User: What surface does this 65-residue minibinder cover on its target, a bacterial nucleotidyltransferase domain-containing protein?

Target: MDEKSNQLNILLKRVVDEIRITPSMLDKAESSYQAVGQWLTDGIPDATITPQGSINLGTTIKPVSDIDDYDIDLVCLLKNSQNYEPKTIKHKVGNRLKENRRYLTKINEEGEGKRCWKMQYDEFHMDILPCVPKTEYIEPFSTEIRLTHKISSNVYEDRFSNPYGYKKWFESRMKEILKIEKDAYAKKNNIRVEDVPTFRVCTPLQMAIQLLKRHRDICFEHDSDNSPISVIITTLAAKAYNGEENLYLAICNILNHMEEYIEIRDGIYWIANPVSEEENFADKWQIYPERKYAFYEWLKKAKRDFITLSTNTAGIDSVASELEKILGVAPVKRAVKKYANDMYKARVNGKLYASGLTGGLTTKKSSDSTLVKKHNFYGK

Starting binder: NEIEREIEILKEILEEIIKIAYKVYEFGEENGLNKEAKKIRDELYEIYLIVKREKRKLERELKKQ

Predicted starting complex, target first:
């Protein structure tokens, strides 16, 4: 068991390396949204752009298909516009984007989503969510925002959110390991620890969520309407995570305990937003019960697929074959090839590298973070 | 009081919307009409959100009393 768990820890980390977005992809995305942010601020002086969702948490993954684009979600906060109507807020941001010919070209016919303006880039879609403070916006004391939600062509309403608060809660669920990973990253890159973004490091919780999201994407490739939304998976995993340093043990513990955090309040299945208890991330299950059934069936399958890996005694090739079915053939084959090459090099050189074969892997190779193509942190 | 009664009525309306949604879902499953059933439930969800928002407004008013 301990030897098998250590082997699975290393192998699964190699798979995560193949499914997460690369540092180069993150650099391009960050450069792009910083340019958009500058354009918005130049025309709307109180506007700021910040990431939200999976990029904000460092849980982004590549699409299942290599030719598909991934999504990044950004909030555009208008700090001094809280008294404006939702439609006015949304179009103030959209009209400013359209004043730039490059951004106008990137906003196509379908560029206005329910909560966002969508811009097409070569490698990703950028979703920009206009918002204002709920009351006032002061990090870290008051960070609730009011998003605009389009119900129909002329009807808009308010939606409340707290992306900053959710990120802080998420980080608190992995506080010790997150600090260790940030310290190592800061040392390696000669920067201050406080300047290390959470999306630049890779903890067992972040990696477990990335594996679970890939498992979901494979499982629902042909039934995407019933695919569990990322915020449900992320919230339940973070609630269940118990600080394990071993990725295999972390994902098994998460899978065994996730459903304990699904409540029933007056007959309603409830997955509370940890920073706004009155918000139910499973609220759509009331009207779309097939999504609830799909979530529980998915969880049952995920438990089977991951937990039984430790009972496979037929060797690494058999384990790899199981992983290909559930996490994707191409990324698993690349991971196994790299794993095998590292084991060969260790035998020839008479040593094991921290970067490939030990519990320190994440501190030396986890600088590669990925972006999730799945839409928005607060579900649509 | 009147606000409490209004809140209870809106809660009952939400419960009925959910019951209708389940019946529409079951109809779609039984008759191979899941796409049509989903379209109906998309509209029910928009109505559900409107009623839920109104109920929450009244709940905030009750707390001010």
């Amino acid at each position: 068991m301990d030897e098998k768990s250590n082997q699975l820890n290393i192998l699964l980390k190699r798979v995560v390396d193949e499914i997460r977005i690369t540092p180069s992809m993150l650099d391009k995305a960050e450069s792009s949204y910083q340019a958009v942010g500058q354009w918005l601020t130049d025309g709307i002086p109180d506007a700021t752009i910040t990431p939200q969702g999976s990029i904000n948490l460092g849980t982004t993954i590549k699409p299942v298909s290599d030719i598909d684009d991934y999504d990044i979600d950004l909030v555009c906060l208008l700090k001094n516009s809280q008294n404006y109507e939702p439609k006015t807020i949304k179009h103030k941001v959209g009209n400013r984007l359209k004043e730039n010919r490059r951004y106008l070209t990137k906003i196509n016919e379908e560029g206005e989503g329910k909560r966002c303006w969508k811009m097409q880039y070569d490698e990703f879609h950028m979703d920009i969510l206009p918002c204002v403070p709920k009351t006032e916006y002061i990090e870290p004391f008051s960070t609730e925002i009011r998003l605009t939600h389009k119900i129909s062509s002329n009807v808009y309403e308010d939606r409340f959110s707290n992306p900053y608060g959710y990120k802080k809660w998420f980080e608190s669920r992995m506080k010790e390991i997150l600090k260790i990973e940030k310290d190592a990253y800061a040392k390696k890159n000669n920067i201050r620890v406080e300047d290390v973004p959470t999306f630049r490091v890779c903890t067992p919780l972040q990696m477990a969520i990335q594996l679970l999201k890939r498992h979901r994407d494979i499982c629902f490739e042909h039934d995407s309407d019933n695919s569990p939304i990322s915020v449900i998976i992320t919230t339940l995993a973070a609630k269940a995570y118990n600080g394990e340093e071993n990725l295999y043990l972390a994902i098994c513990n998460i899978l065994n305990h996730m459903e304990e955090y699904i409540e029933i309040r007056d007959g309603i299945y409830w997955i509370a937003n940890p920073v706004s208890e009155e918000e139910n991330f499973a609220d759509k299950w009331q009207i779309y019960p097939e999504r609830k059934y799909a979530f529980y069936e998915w969880l049952k399958k995920a438990k089977r697929d991951f937990i039984t890996l430790s009972t496979n005694t037929a060797g690494i090739d058999s384990v790899a074959s199981e992983l290909e079915k559930i996490l994707g053939v191409a990324p698993v084959k690349r991971a196994v090839k790299k794993y095998a090459n590292d084991m060969y090099k260790a035998r020839v050189n008479g040593k094991l590298y921290a970067s490939g074969l030990t519990g320190g892997l994440t501190t030396k190779k986890s600088s590669d973070s990925t972006l999730v193509k799945k839409h928005n942190f607060y579900g649509k | 009081n009147e606000i409490e009664r209004e809140i209870e009525i809106l809660k009952e309306i939400l419960e009925e919307i959910i019951k209708i949604a389940y019946k529409v879902y079951e109809f779609g499953e039984e008759n191979g009409l899941n796409k049509e059933a989903k379209k109906i439930r998309d509209e029910l969800y928009e109505i559900y959100l409107i009623v839920k928002r109104e109920k929450r407004k009244l709940e905030r008013e009750l707390k001010k009393q």

Expert: Its two helices cover a largely helical patch of mixed hydrophobic and charged residues. All structures and binding changes here are predicted, not measured. Each candidate is compared with the baseline, the best design so far.

User: Binder Arg41 hydrogen-bonds to the target's Ile287 backbone, packs against Ile287 and Tyr288, and salt-bridges Glu290. Does arginine 41 to isoleucine retain, exceed or fall short of baseline binding?

Expert: It falls short in the prediction. No reliable pose emerges, but isoleucine cannot supply arginine's polar bonds, which probably matters.

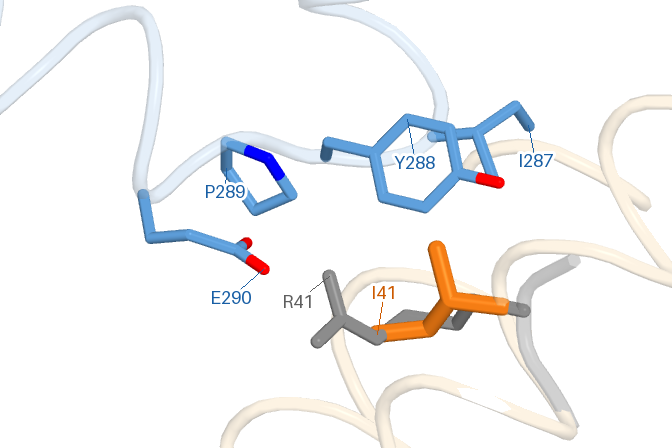
Arginine 41 (gray) to isoleucine (orange), overlaid on the earlier pose, with target Ile287, Tyr288 and Glu290 in blue. These views use one predicted model apiece and draw its polar contacts as dashes; a bond that most other predictions lack is treated as absent in the text.

User: Binder Ala21 rests against target Ile287. How does alanine 21 to glutamine fare?

Expert: It is predicted to fare far worse. Its placement is uncertain; plausibly, glutamine is too large for the space.

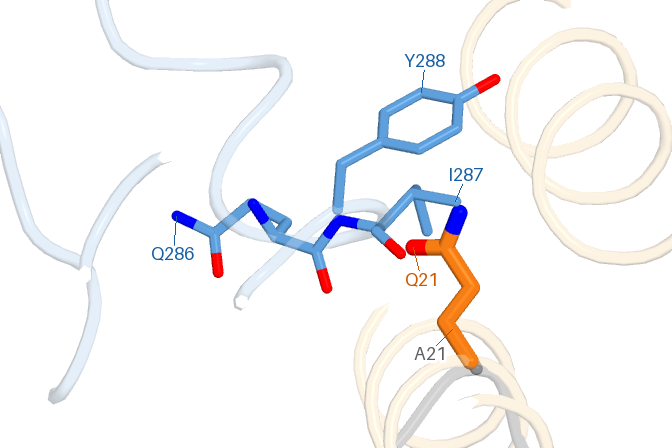
Alanine 21 to glutamine, overlaid on the earlier pose, near target Gln286, Ile287 and Tyr288.

User: Binder Asp42 hydrogen-bonds to target Tyr288. Is aspartate 42 to tyrosine an upgrade?

Expert: No, it's a predicted sideways move. The tyrosine only grazes target Lys114 and Tyr288, while binder Lys38 trades its proximity to target Arg291 for a salt bridge with Asp225. The hydrogen bond may be dispensable, or its loss offset.

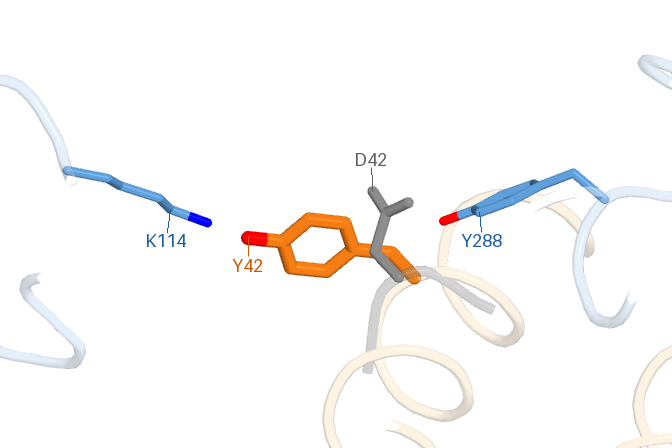
Aspartate 42 to tyrosine, with target Lys114 and Tyr288.

User: Binder Tyr25 lies against target Pro289, Glu290 and Tyr293. Would tyrosine 25 to arginine hurt the grip?

Expert: Yes, it is expected to weaken binding. The new contacts are uncertain, but a flat ring likely covers this patch better than a flexible, charged chain.

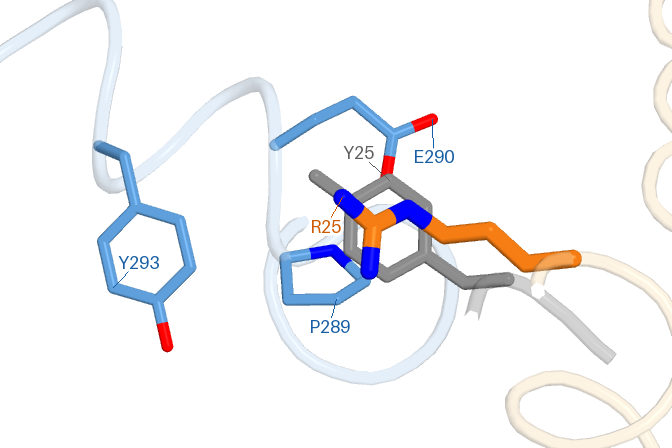
Tyrosine 25 to arginine, with target Pro289, Glu290 and Tyr293.

User: Binder Lys38 sits near target Arg291, also positive. True or false: lysine 38 to glutamine boosts affinity.

Expert: False; computed affinity stays level. Glutamine removes the like charge and meets target Tyr288, suggesting the repulsion costs little.

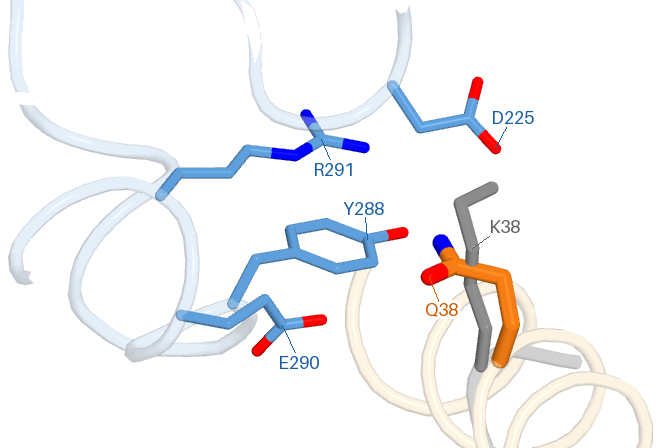
Lysine 38 to glutamine, with target Asp225, Tyr288, Glu290 and Arg291.

User: Back to binder Asp42 and its hydrogen bond with target Tyr288. Does aspartate 42 to threonine leave affinity intact?

Expert: Yes, predicted affinity is intact. Threonine keeps that bond, and binder Lys38 pairs with target Asp225. With tyrosine also tolerated, position 42 seems permissive. The starting design remains the baseline.

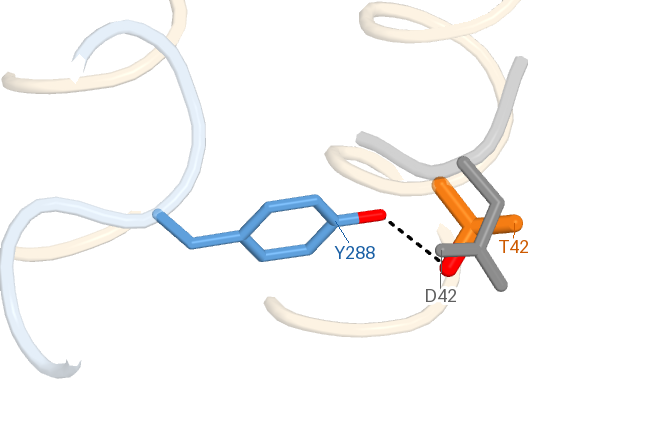
Aspartate 42 to threonine, with target Tyr288.

User: Binder Glu15, on the first helix, has no steady target contact. Does glutamate 15 to methionine match, exceed or trail the baseline?

Expert: Its predicted binding exceeds it, making this candidate the baseline. Met15 and binder Ile18 both gain contact with target Ile268, probably forming a small hydrophobic cluster that glutamate suits poorly.

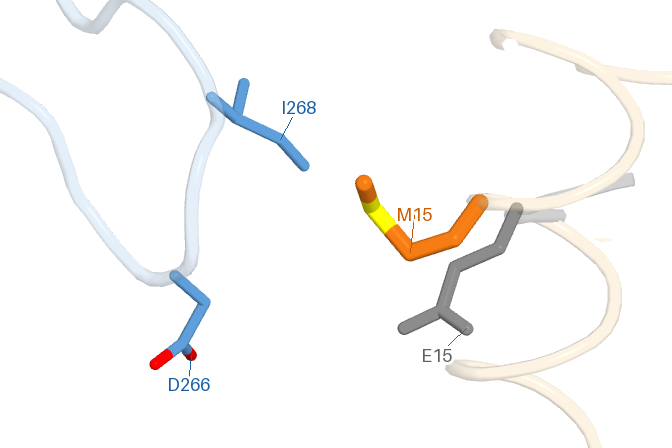
Glutamate 15 to methionine, with target Asp266 and Ile268.

User: On the second helix, binder Lys52 packs against and salt-bridges target Asp283. How does lysine 52 to methionine fare?

Expert: It fares better in the prediction and is carried forward. Methionine merely brushes target Ile268 and Trp270, but binder Lys11 gains a salt bridge with target Asp266, and binder Tyr45 settles against target Asp283. The benefit may therefore be partly indirect.

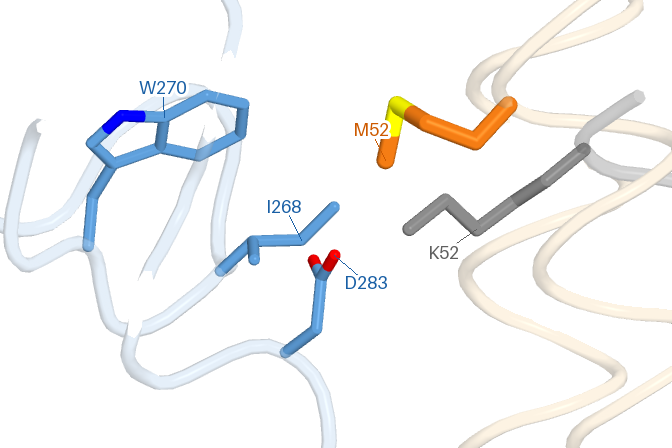
Lysine 52 to methionine, with target Ile268, Trp270 and Asp283.

User: Binder Lys38 now just grazes target Tyr288. Is lysine 38 to arginine an upgrade?

Expert: No, modelled binding moves sideways, so lysine stays. Arginine packs against target Tyr288 and salt-bridges Glu290, while binder Arg56 pairs with target Asp283. Nearby target Arg291 may offset these gains, though the glutamine result suggests position 38 simply matters little.

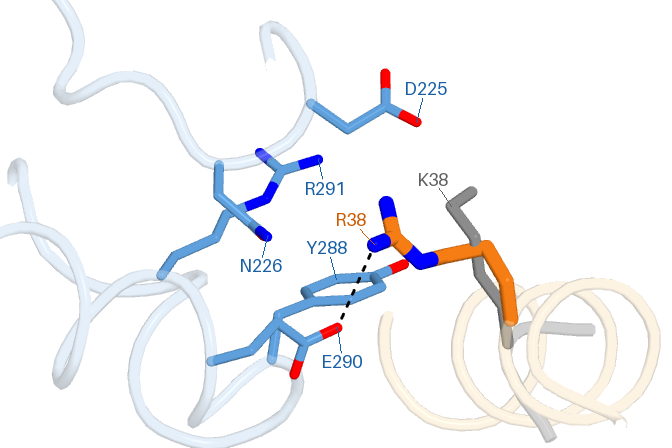
Lysine 38 to arginine, with target Tyr288, Glu290 and Arg291.

User: Binder Tyr22 leans on target Pro289 and hydrogen-bonds to Lys292. Would tyrosine 22 to lysine hurt the grip?

Expert: Yes, predicted binding weakens. Lysine scarcely reaches target Tyr293, although binder Arg56 again pairs with target Asp283. Losing the ring's packing and hydrogen bond is the likely cost.

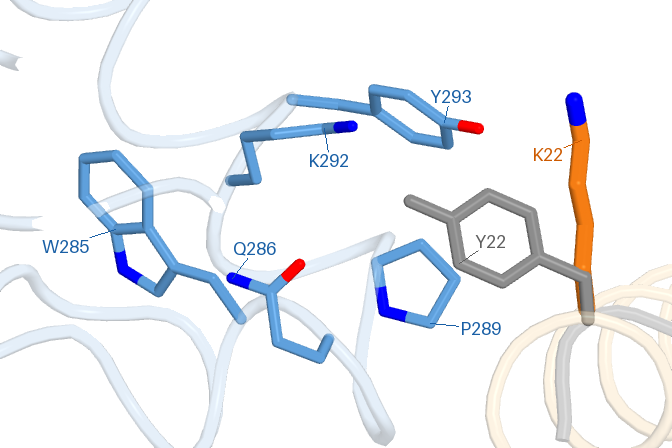
Tyrosine 22 to lysine, with target Pro289, Lys292 and Tyr293.

User: Binder Lys11 lies against target Asp266 in a salt bridge. True or false: lysine 11 to tyrosine raises affinity.

Expert: False; computed affinity goes down. Tyrosine still touches target Asp266 and hydrogen-bonds to its backbone, but that apparently cannot replace the charge pairing.

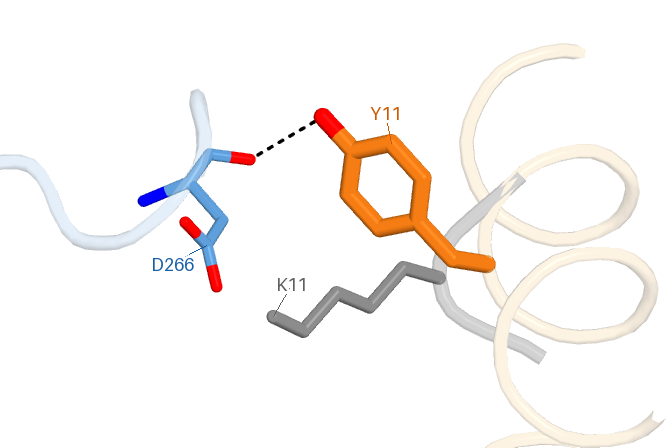
Lysine 11 to tyrosine, with target Asp266.

User: Binder Arg56 rests against Glu278 in a target loop. Does arginine 56 to alanine leave affinity unchanged?

Expert: No, predicted affinity actually increases, and this candidate becomes the baseline. Alanine makes no lasting target contact, so its contacts do not explain the gain.

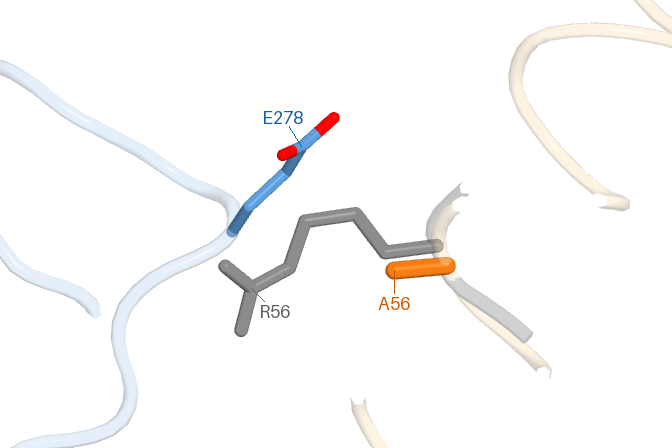
Arginine 56 to alanine, with target Glu278.

User: Binder Tyr45 hydrogen-bonds to target Asp283 and packs against it, Lys284, Ile287 and Tyr288. Does tyrosine 45 to glutamate retain, exceed or fall short of baseline binding?

Expert: It is predicted to fall far short. Glutamate still touches target Lys284, Ile287 and Tyr288, salt-bridging the lysine and hydrogen-bonding to the tyrosine, but loses Asp283. Those bonds probably cannot repay removing the ring and partly burying a charge near an aspartate.

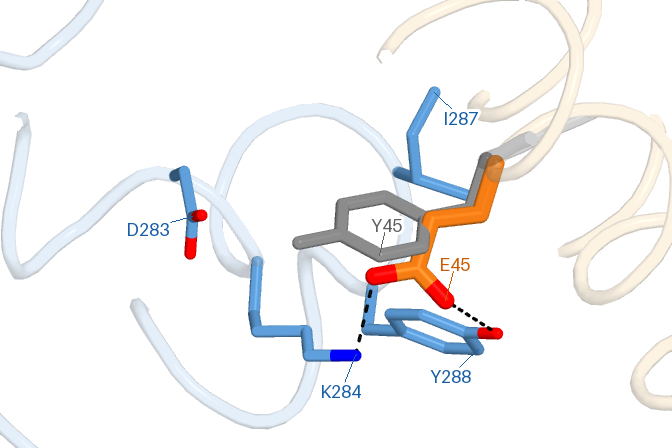
Tyrosine 45 to glutamate, with target Asp283, Lys284, Ile287 and Tyr288.

User: Which candidate is best overall?

Expert: The one combining glutamate 15 to methionine, lysine 52 to methionine and arginine 56 to alanine. Its predicted binding is far better than the starting design's, and its interface is confidently modelled.

Final binder: NEIEREIEILKEILMEIIKIAYKVYEFGEENGLNKEAKKIRDELYEIYLIVMREKAKLERELKKQ

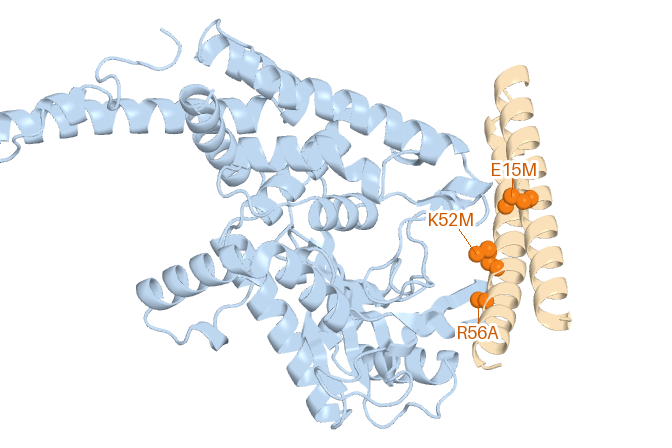
The final complex, with the target pale blue, the binder pale orange and side chains differing from the start as orange spheres.

User: What does this target want from a binder?

Expert: The predictions favor aromatic packing along the target's stretch from Asp283 to Tyr293, supplied by binder Tyr22, Tyr25 and Tyr45. They also favor a small residue at binder position 21 against target Ile287, and arginine at 41 to reach the target's backbone and Glu290.

Beside that core, they favor methionine at binder positions 15 and 52, which in the final design meet target Ile268 and Trp270 respectively, and a positive charge at 11 facing target Asp266. Alanine is preferred over arginine at binder position 56, while 38 and 42 tolerate the replacements tried. The predictions argue against added bulk at 21, giving up the salt bridges at 11 or 41, and exchanging those tyrosines for charged residues, even when a new salt bridge forms.